The starting design was a 118-residue nanobody set against a largely helical surface of its target, an addiction module component from Ancylobacter. None of the binders described here was made or tested, and their structures and binding effects are all computed predictions.

Target sequence: MMNSNVEHRARALCAIDAQMAAVPSDEIPALVERLWPVAALEMSGGAVESDTPQPADLAERMSEYQRLKR

Starting nanobody: EVQLVESGGGVVQPGGSLRLSCAASGFTFSSEVLYWYRQAAGIERELIATIRPGGSAFYVDSVKGRFTISRDNSENTMYLQMNSLRAEDTGLYYCARLEDYDVIEFYWGQGTLVTVSS

A model of the two together, with the target as the first chain:
Amino acid sequence: MMNSNVEHRARALCAIDAQMAAVPSDEIPALVERLWPVAALEMSGGAVESDTPQPADLAERMSEYQRLKR
Amino acid sequence: EVQLVESGGGVVQPGGSLRLSCAASGFTFSSEVLYWYRQAAGIERELIATIRPGGSAFYVDSVKGRFTISRDNSENTMYLQMNSLRAEDTGLYYCARLEDYDVIEFYWGQGTLVTVSS
Repeated sequence: MMNSNVEHRARALCAIDAQMAAVPSDEIPALVERLWPVAALEMSGGAVESDTPQPADLAERMSEYQRLKR
Repeated sequence: EVQLVESGGGVVQPGGSLRLSCAASGFTFSSEVLYWYRQAAGIERELIATIRPGGSAFYVDSVKGRFTISRDNSENTMYLQMNSLRAEDTGLYYCARLEDYDVIEFYWGQGTLVTVSS
């Protein structure tokens, strides 16, 4: 499975962030599924890896992530 | 070898301020997500703040608005500025780096003690 390391690490970071934001534990898996590509960008300092998904609504997801961290 | 060395702890009155430092070595500091934990007596370590390689920061609600995490990549040092300190902020403060993403295991230093008492 190519580049599962980046996705795996980004999903872990996203889950930690959700826990810090006190997101209910039963909501965290869906949040991670939606927002892990944003976490991947934050881990990389903004560099996009070729096998990281770039959903059409990435800007919206980035805004959602920022609201989570407020 | 990876090392994280915390400093700057001390005794302070409620409402006071302290600045903690975390000197890092043995890894590429500028590329890592870093964390602050704290631990009060008899309680598990609590994750309180994180900072990204790009400088973006995130805090738990109990410290938001009072604590500021920052990093100086040229000095391989992370900081925690603690303002408006309260008695419940008393504890050991650790800087940390995520070591294992599978089991979510952190490497952390020895800690620096913060005591908030009147």

Numbering runs sequentially along each chain, without an antibody scheme. In the binder's CDR2 loop, R52 formed salt bridges with target D17 and E42, P53 rested on target M43, and F58 lay across target D17, M20, A21 and K69. Binder L47, T50 and V60 gathered around target M20, and V33 in CDR1 met target L13. From CDR3, Y101, D102 and I104 lined the target helix bearing H8, R9, A12 and I16. Each variant was built on the best design so far, called the template.

The R52V variant, modelled in complex with the target, was seemingly a weaker binder. Valine still touched target E42, but it gave up the contact with target L13 and both salt bridges. The likely cost was leaving two acidic side chains without their positive partner.

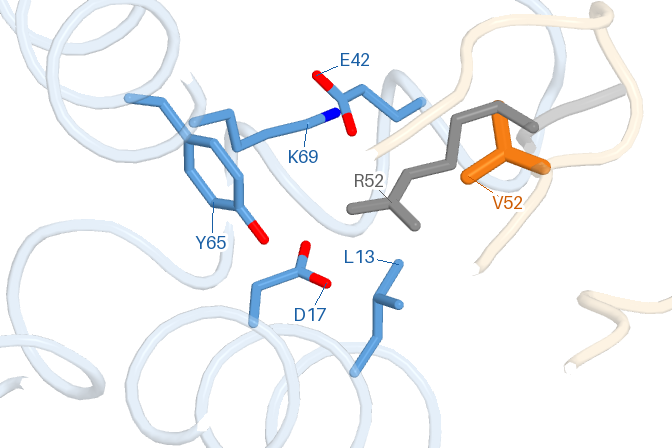
R52V beside target L13, D17, E42, Y65 and K69, with the old side chain gray, the new one orange and target residues blue. In every panel, a dashed line is a polar contact in that particular model; the description keeps to bonds found in a majority of the models.

Predicted binding strength for V33Y/I104Y was far lower than for the template. The original side chains had fitted against target L13, A12 and I16, whereas the variant could not be placed reliably. The bulkier rings may have crowded the helix, though neither change could be blamed separately.

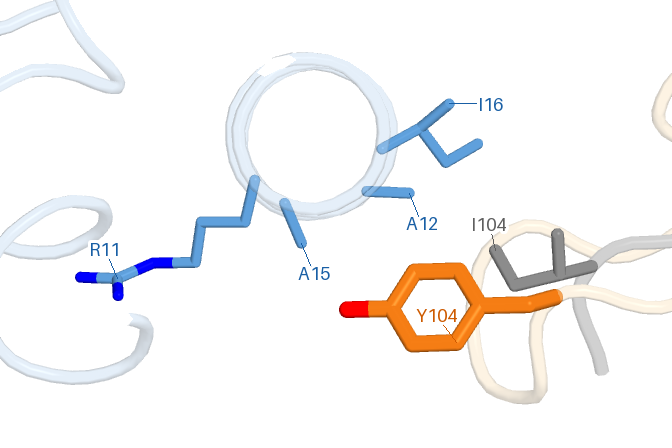
I104Y with target R11, A12, A15 and I16.

Once P53L/Y101D was introduced, the modelled interaction weakened sharply. Leucine only grazed target M43, where proline had been seated, and aspartate traded the tyrosine's packing on target R9 and A12 for a faint touch on N5. Binder I104 also lost target I16, so packing thinned in two loops at once.

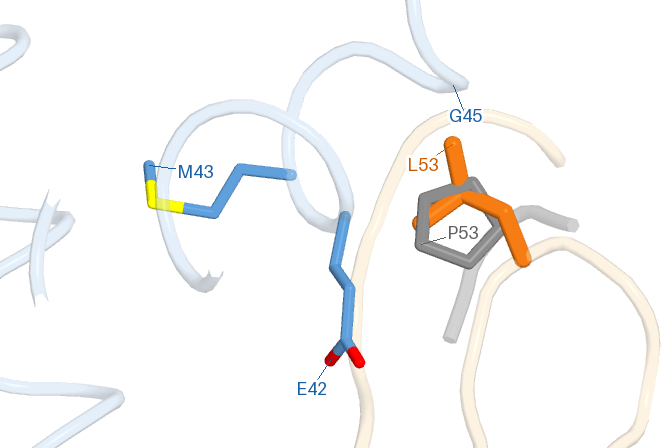
P53L with target E42, M43 and G45.

Taken on its own, R52K appeared neutral for predicted binding, and the template kept arginine. Lysine preserved the salt bridge to target D17 and lay against E42 without bridging to it. This suggested that a positive charge reaching D17 supplied much of what the position needed.

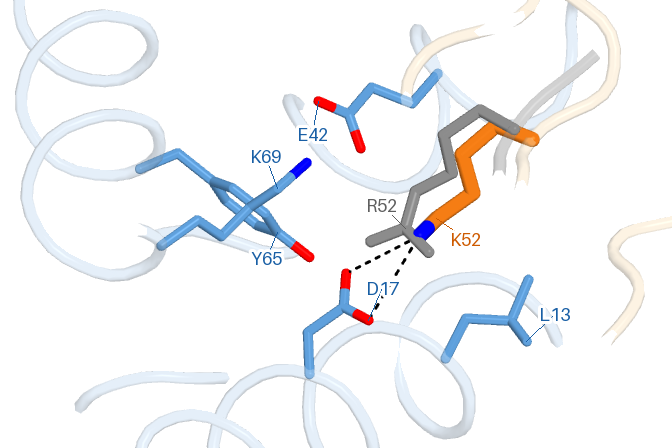
R52K among target L13, D17, E42, Y65 and K69.

The S31M variant, modelled with the target, was seemingly no different as a binder. This CDR1 serine had only brushed target M43, and the longer methionine found no lasting contact for its hydrophobic surface.

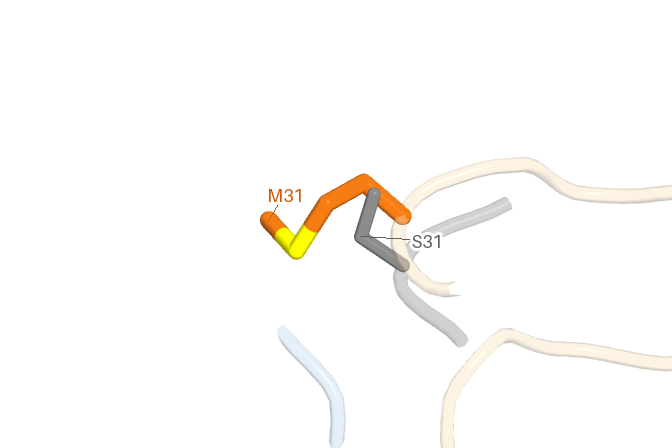
S31M, with no target residue near enough to draw.

Computed binding strength for L98W seemed lower than for the template. The CDR3 leucine had hardly reached target I16. Tryptophan instead met target V38, E42, Y65 and K69 in a shifted pose, and binder Y101 lost target A12. The large indole may not have fitted the original arrangement.

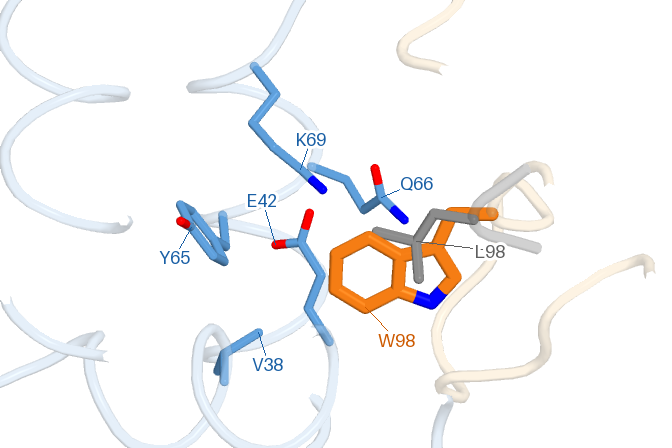
L98W with target V38, E42, Y65, Q66 and K69, the old binder laid onto the new pose.

With S31D introduced, the predicted interaction persisted essentially unaltered. Aspartate skimmed target M43 just as serine had. Together with the methionine result, this suggested that binder position 31 lay too near the edge to matter much.

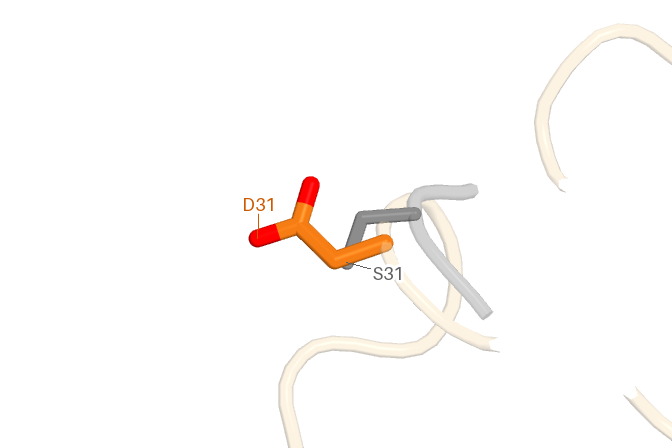
S31D, with no target residue within drawing range.

Taken as a pair, Y35F/Y101Q appeared to favor binding in the model, and this variant became the template. In CDR1, Y35 had scarcely touched target L13 and I16, while phenylalanine packed against both, plausibly because a ring without a hydroxyl suited these nonpolar neighbors. Q101 exchanged the tyrosine's contacts with target R9 and A12 for a backbone hydrogen bond to target H8, and binder D102 lost its own hydrogen bond to that histidine. Neither change was tried alone, so the credit belonged to the pair.

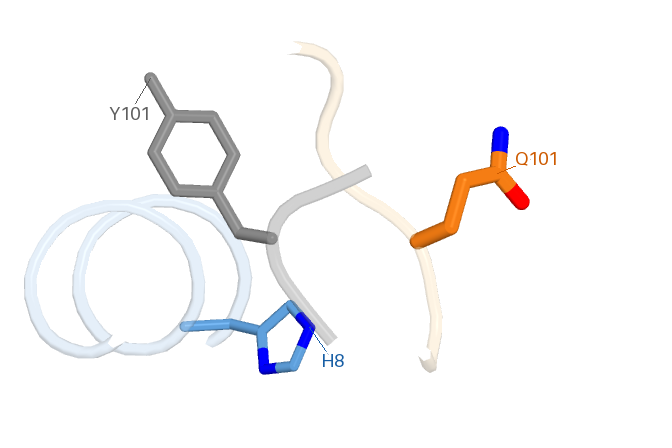
Y101Q with target H8, the old binder superimposed on the new pose.

The R52Y variant, modelled on this new template, was seemingly a much weaker binder. Tyrosine hydrogen-bonded to target D17 and Y65 and lay against D17 and E42, but the salt bridges vanished and binder T50 came away from target M20. Neutral hydrogen bonds apparently could not stand in for the charge.

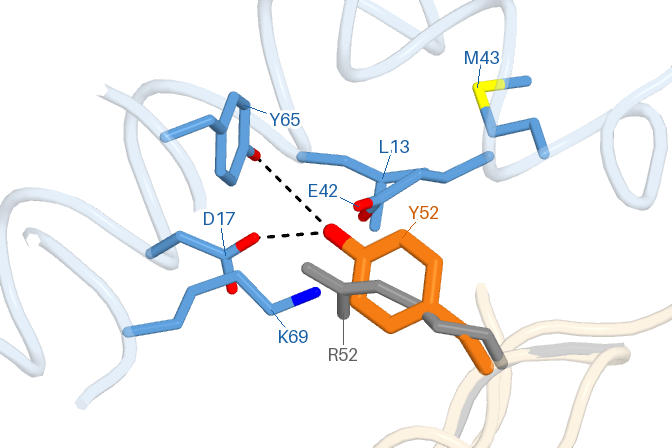
R52Y among target L13, D17, E42, M43, Y65 and K69.

Expected binding strength for R52F/P53T fell far below the template's. The changes removed the arginine that paired with target D17 and E42 and the proline that sat on target M43. No dependable pose emerged, so there were no new contacts to interpret, although losing the charge probably contributed.

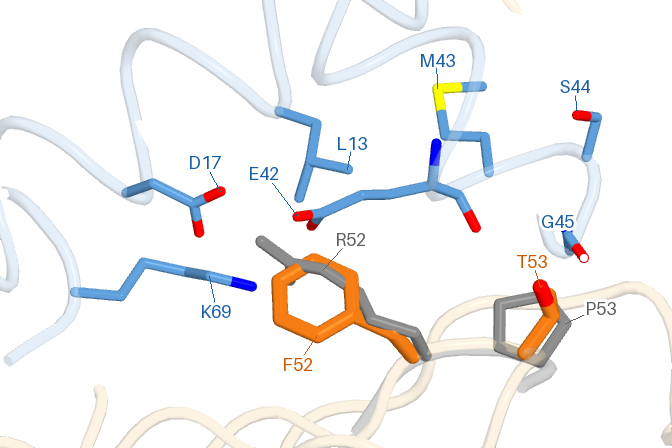
R52F/P53T laid onto the earlier design's pose, near target L13, D17, E42 and M43.

Once L98F was introduced, the predicted interaction strengthened, and the change joined Y35F/Y101Q in the template. Where leucine had only skirted target R9, L13 and I16, phenylalanine settled against all of them and A12. Binder E99 gained a backbone hydrogen bond to target R9, and binder V103 reached target H8. These gains apparently outweighed binder I104 losing target A12 and binder R97 approaching the like charge of target R9. Phenylalanine seemed to fill a space that tryptophan, tried on an earlier template, had not.

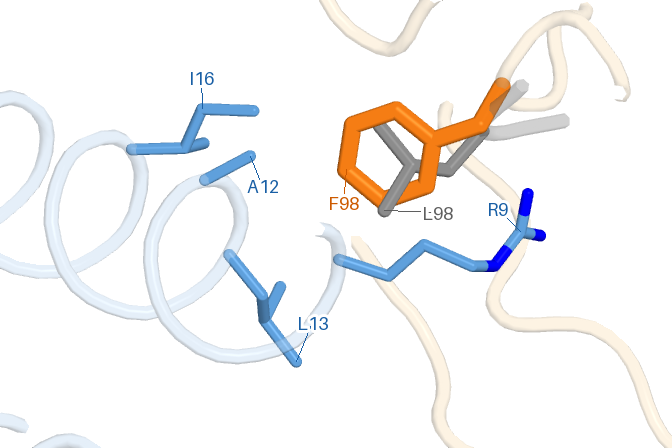
L98F with target R9, A12, L13 and I16.

By itself, V33G appeared to disfavor predicted binding strongly. In this template valine touched both target L13 and M43, and glycine, having no side chain, held neither. CDR3 contacts also rearranged, with binder V103 leaving target H8 and R9. The change probably opened a gap in the hydrophobic packing.

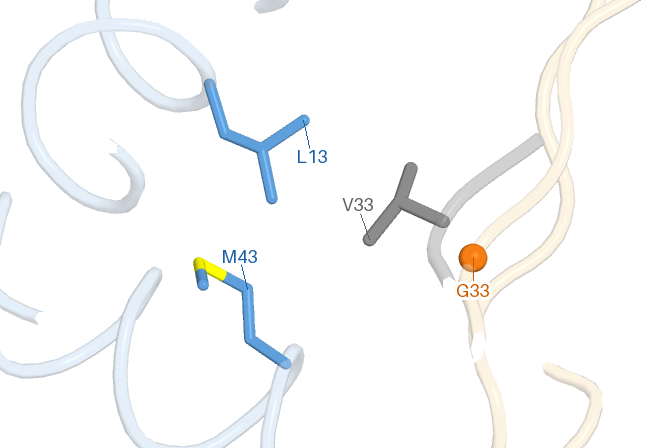
V33G with target L13 and M43.

The P53L/F106T variant, modelled in the complex, was seemingly a weaker binder. Leucine kept the contact with target M43 and added S44, while threonine lost the slight touch that F106 had made on target I16. The links from binder E99 to target R9 and from binder V103 to target H8 also disappeared. A disturbed CDR3 was one possible cause, but the two changes were not separated.

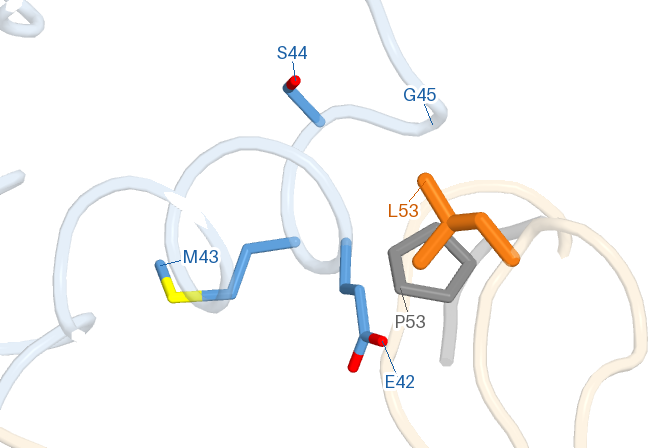
P53L with target E42, M43, S44 and G45.

Predicted binding strength for R52H was much lower than for the template. Histidine still touched target L13 and hydrogen-bonded to D17 and E42, yet it formed no salt bridge. Binder F35 also lost target L13, and binder F58 lost target A21. Histidine is mostly uncharged at neutral pH, so the result again pointed to charge.

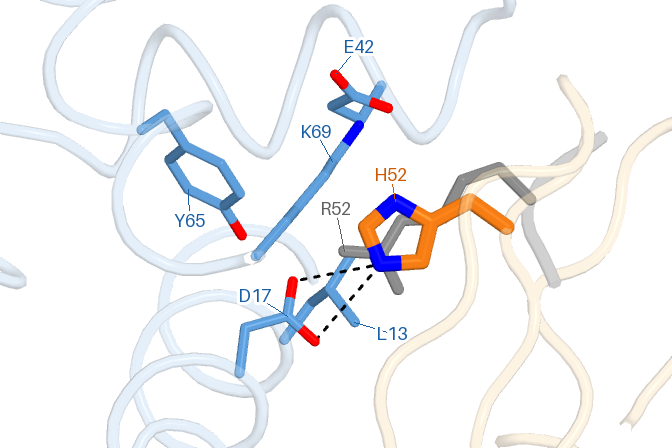
R52H among target L13, D17, E42, Y65 and K69.

When D100F was introduced, the computed interaction weakened. The CDR3 aspartate had only brushed target N5 and R9. Phenylalanine leaned on R9, but binder E99 lost its backbone hydrogen bond to that arginine and binder V103 left target H8. The new contact seemingly cost more than it gave.

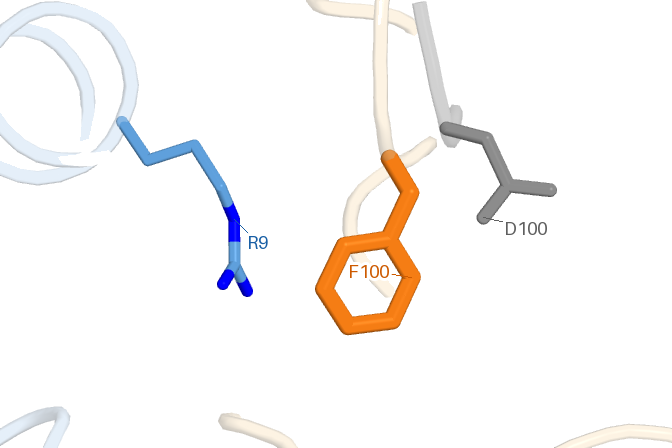
D100F with target R9.

Taken on its own, F58D appeared to disfavor binding heavily in the model. Aspartate formed a salt bridge with target K69 and still touched M20, but it lost the ring's packing on target D17 and A21 and put a negative charge beside D17. Repulsion and lost surface probably overwhelmed the new bridge.

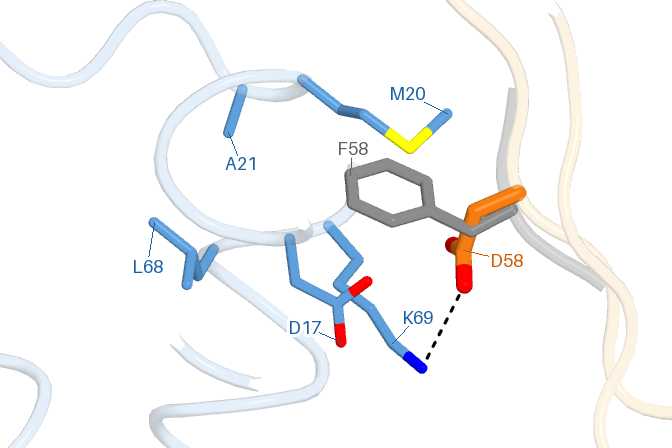
F58D with target D17, M20, A21, L68 and K69.

The R52I/Y59I variant, modelled with the target, was seemingly a far weaker binder. Isoleucine could not supply the arginine's salt bridges to target D17 and E42, while binder Y59 had only grazed target M20. The missing charge was a reasonable suspect, but with two changes and no trustworthy pose, the cause stayed unresolved.

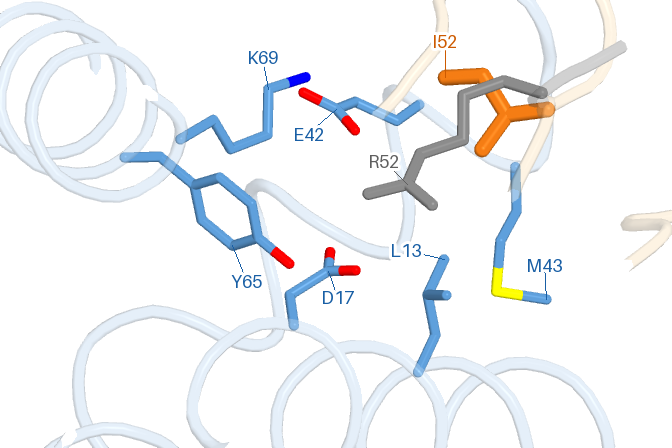
R52I laid onto the earlier design's pose, near target L13, D17, E42 and K69.

The best design overall was Y35F/L98F/Y101Q. It was predicted to bind better than the starting nanobody, with moderate confidence in its modelled interface.

Final nanobody: EVQLVESGGGVVQPGGSLRLSCAASGFTFSSEVLFWYRQAAGIERELIATIRPGGSAFYVDSVKGRFTISRDNSENTMYLQMNSLRAEDTGLYYCARFEDQDVIEFYWGQGTLVTVSS

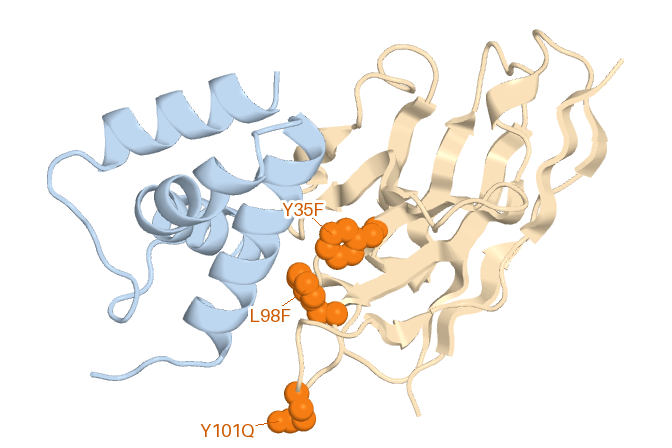
The whole final complex, with the target pale blue, the binder pale orange and the Y35F/L98F/Y101Q side chains as orange spheres.

Against this target, the predictions favored a long, positive side chain at binder position 52, facing target D17 and E42. Arginine or lysine served, and every variant with another residue there fared worse. They also favored close hydrophobic packing around target L13 and I16, provided by a compact V33, by F98, and by F35, which was tried only alongside Q101. Binder F58 was best left covering the target surface around M20, next to binder L47, T50 and V60, which were never varied. Binder P53 stayed on target M43, although its replacements came only in pairs, and binder position 31 tolerated both substitutes.

The predictions argued against glycine at binder position 33, tryptophan at 98, tyrosines at both 33 and 104, and an acidic side chain at 58. They also tended to disfavor changes that loosened the final CDR3 contacts with target H8 and R9, even when the new side chain gained a contact of its own.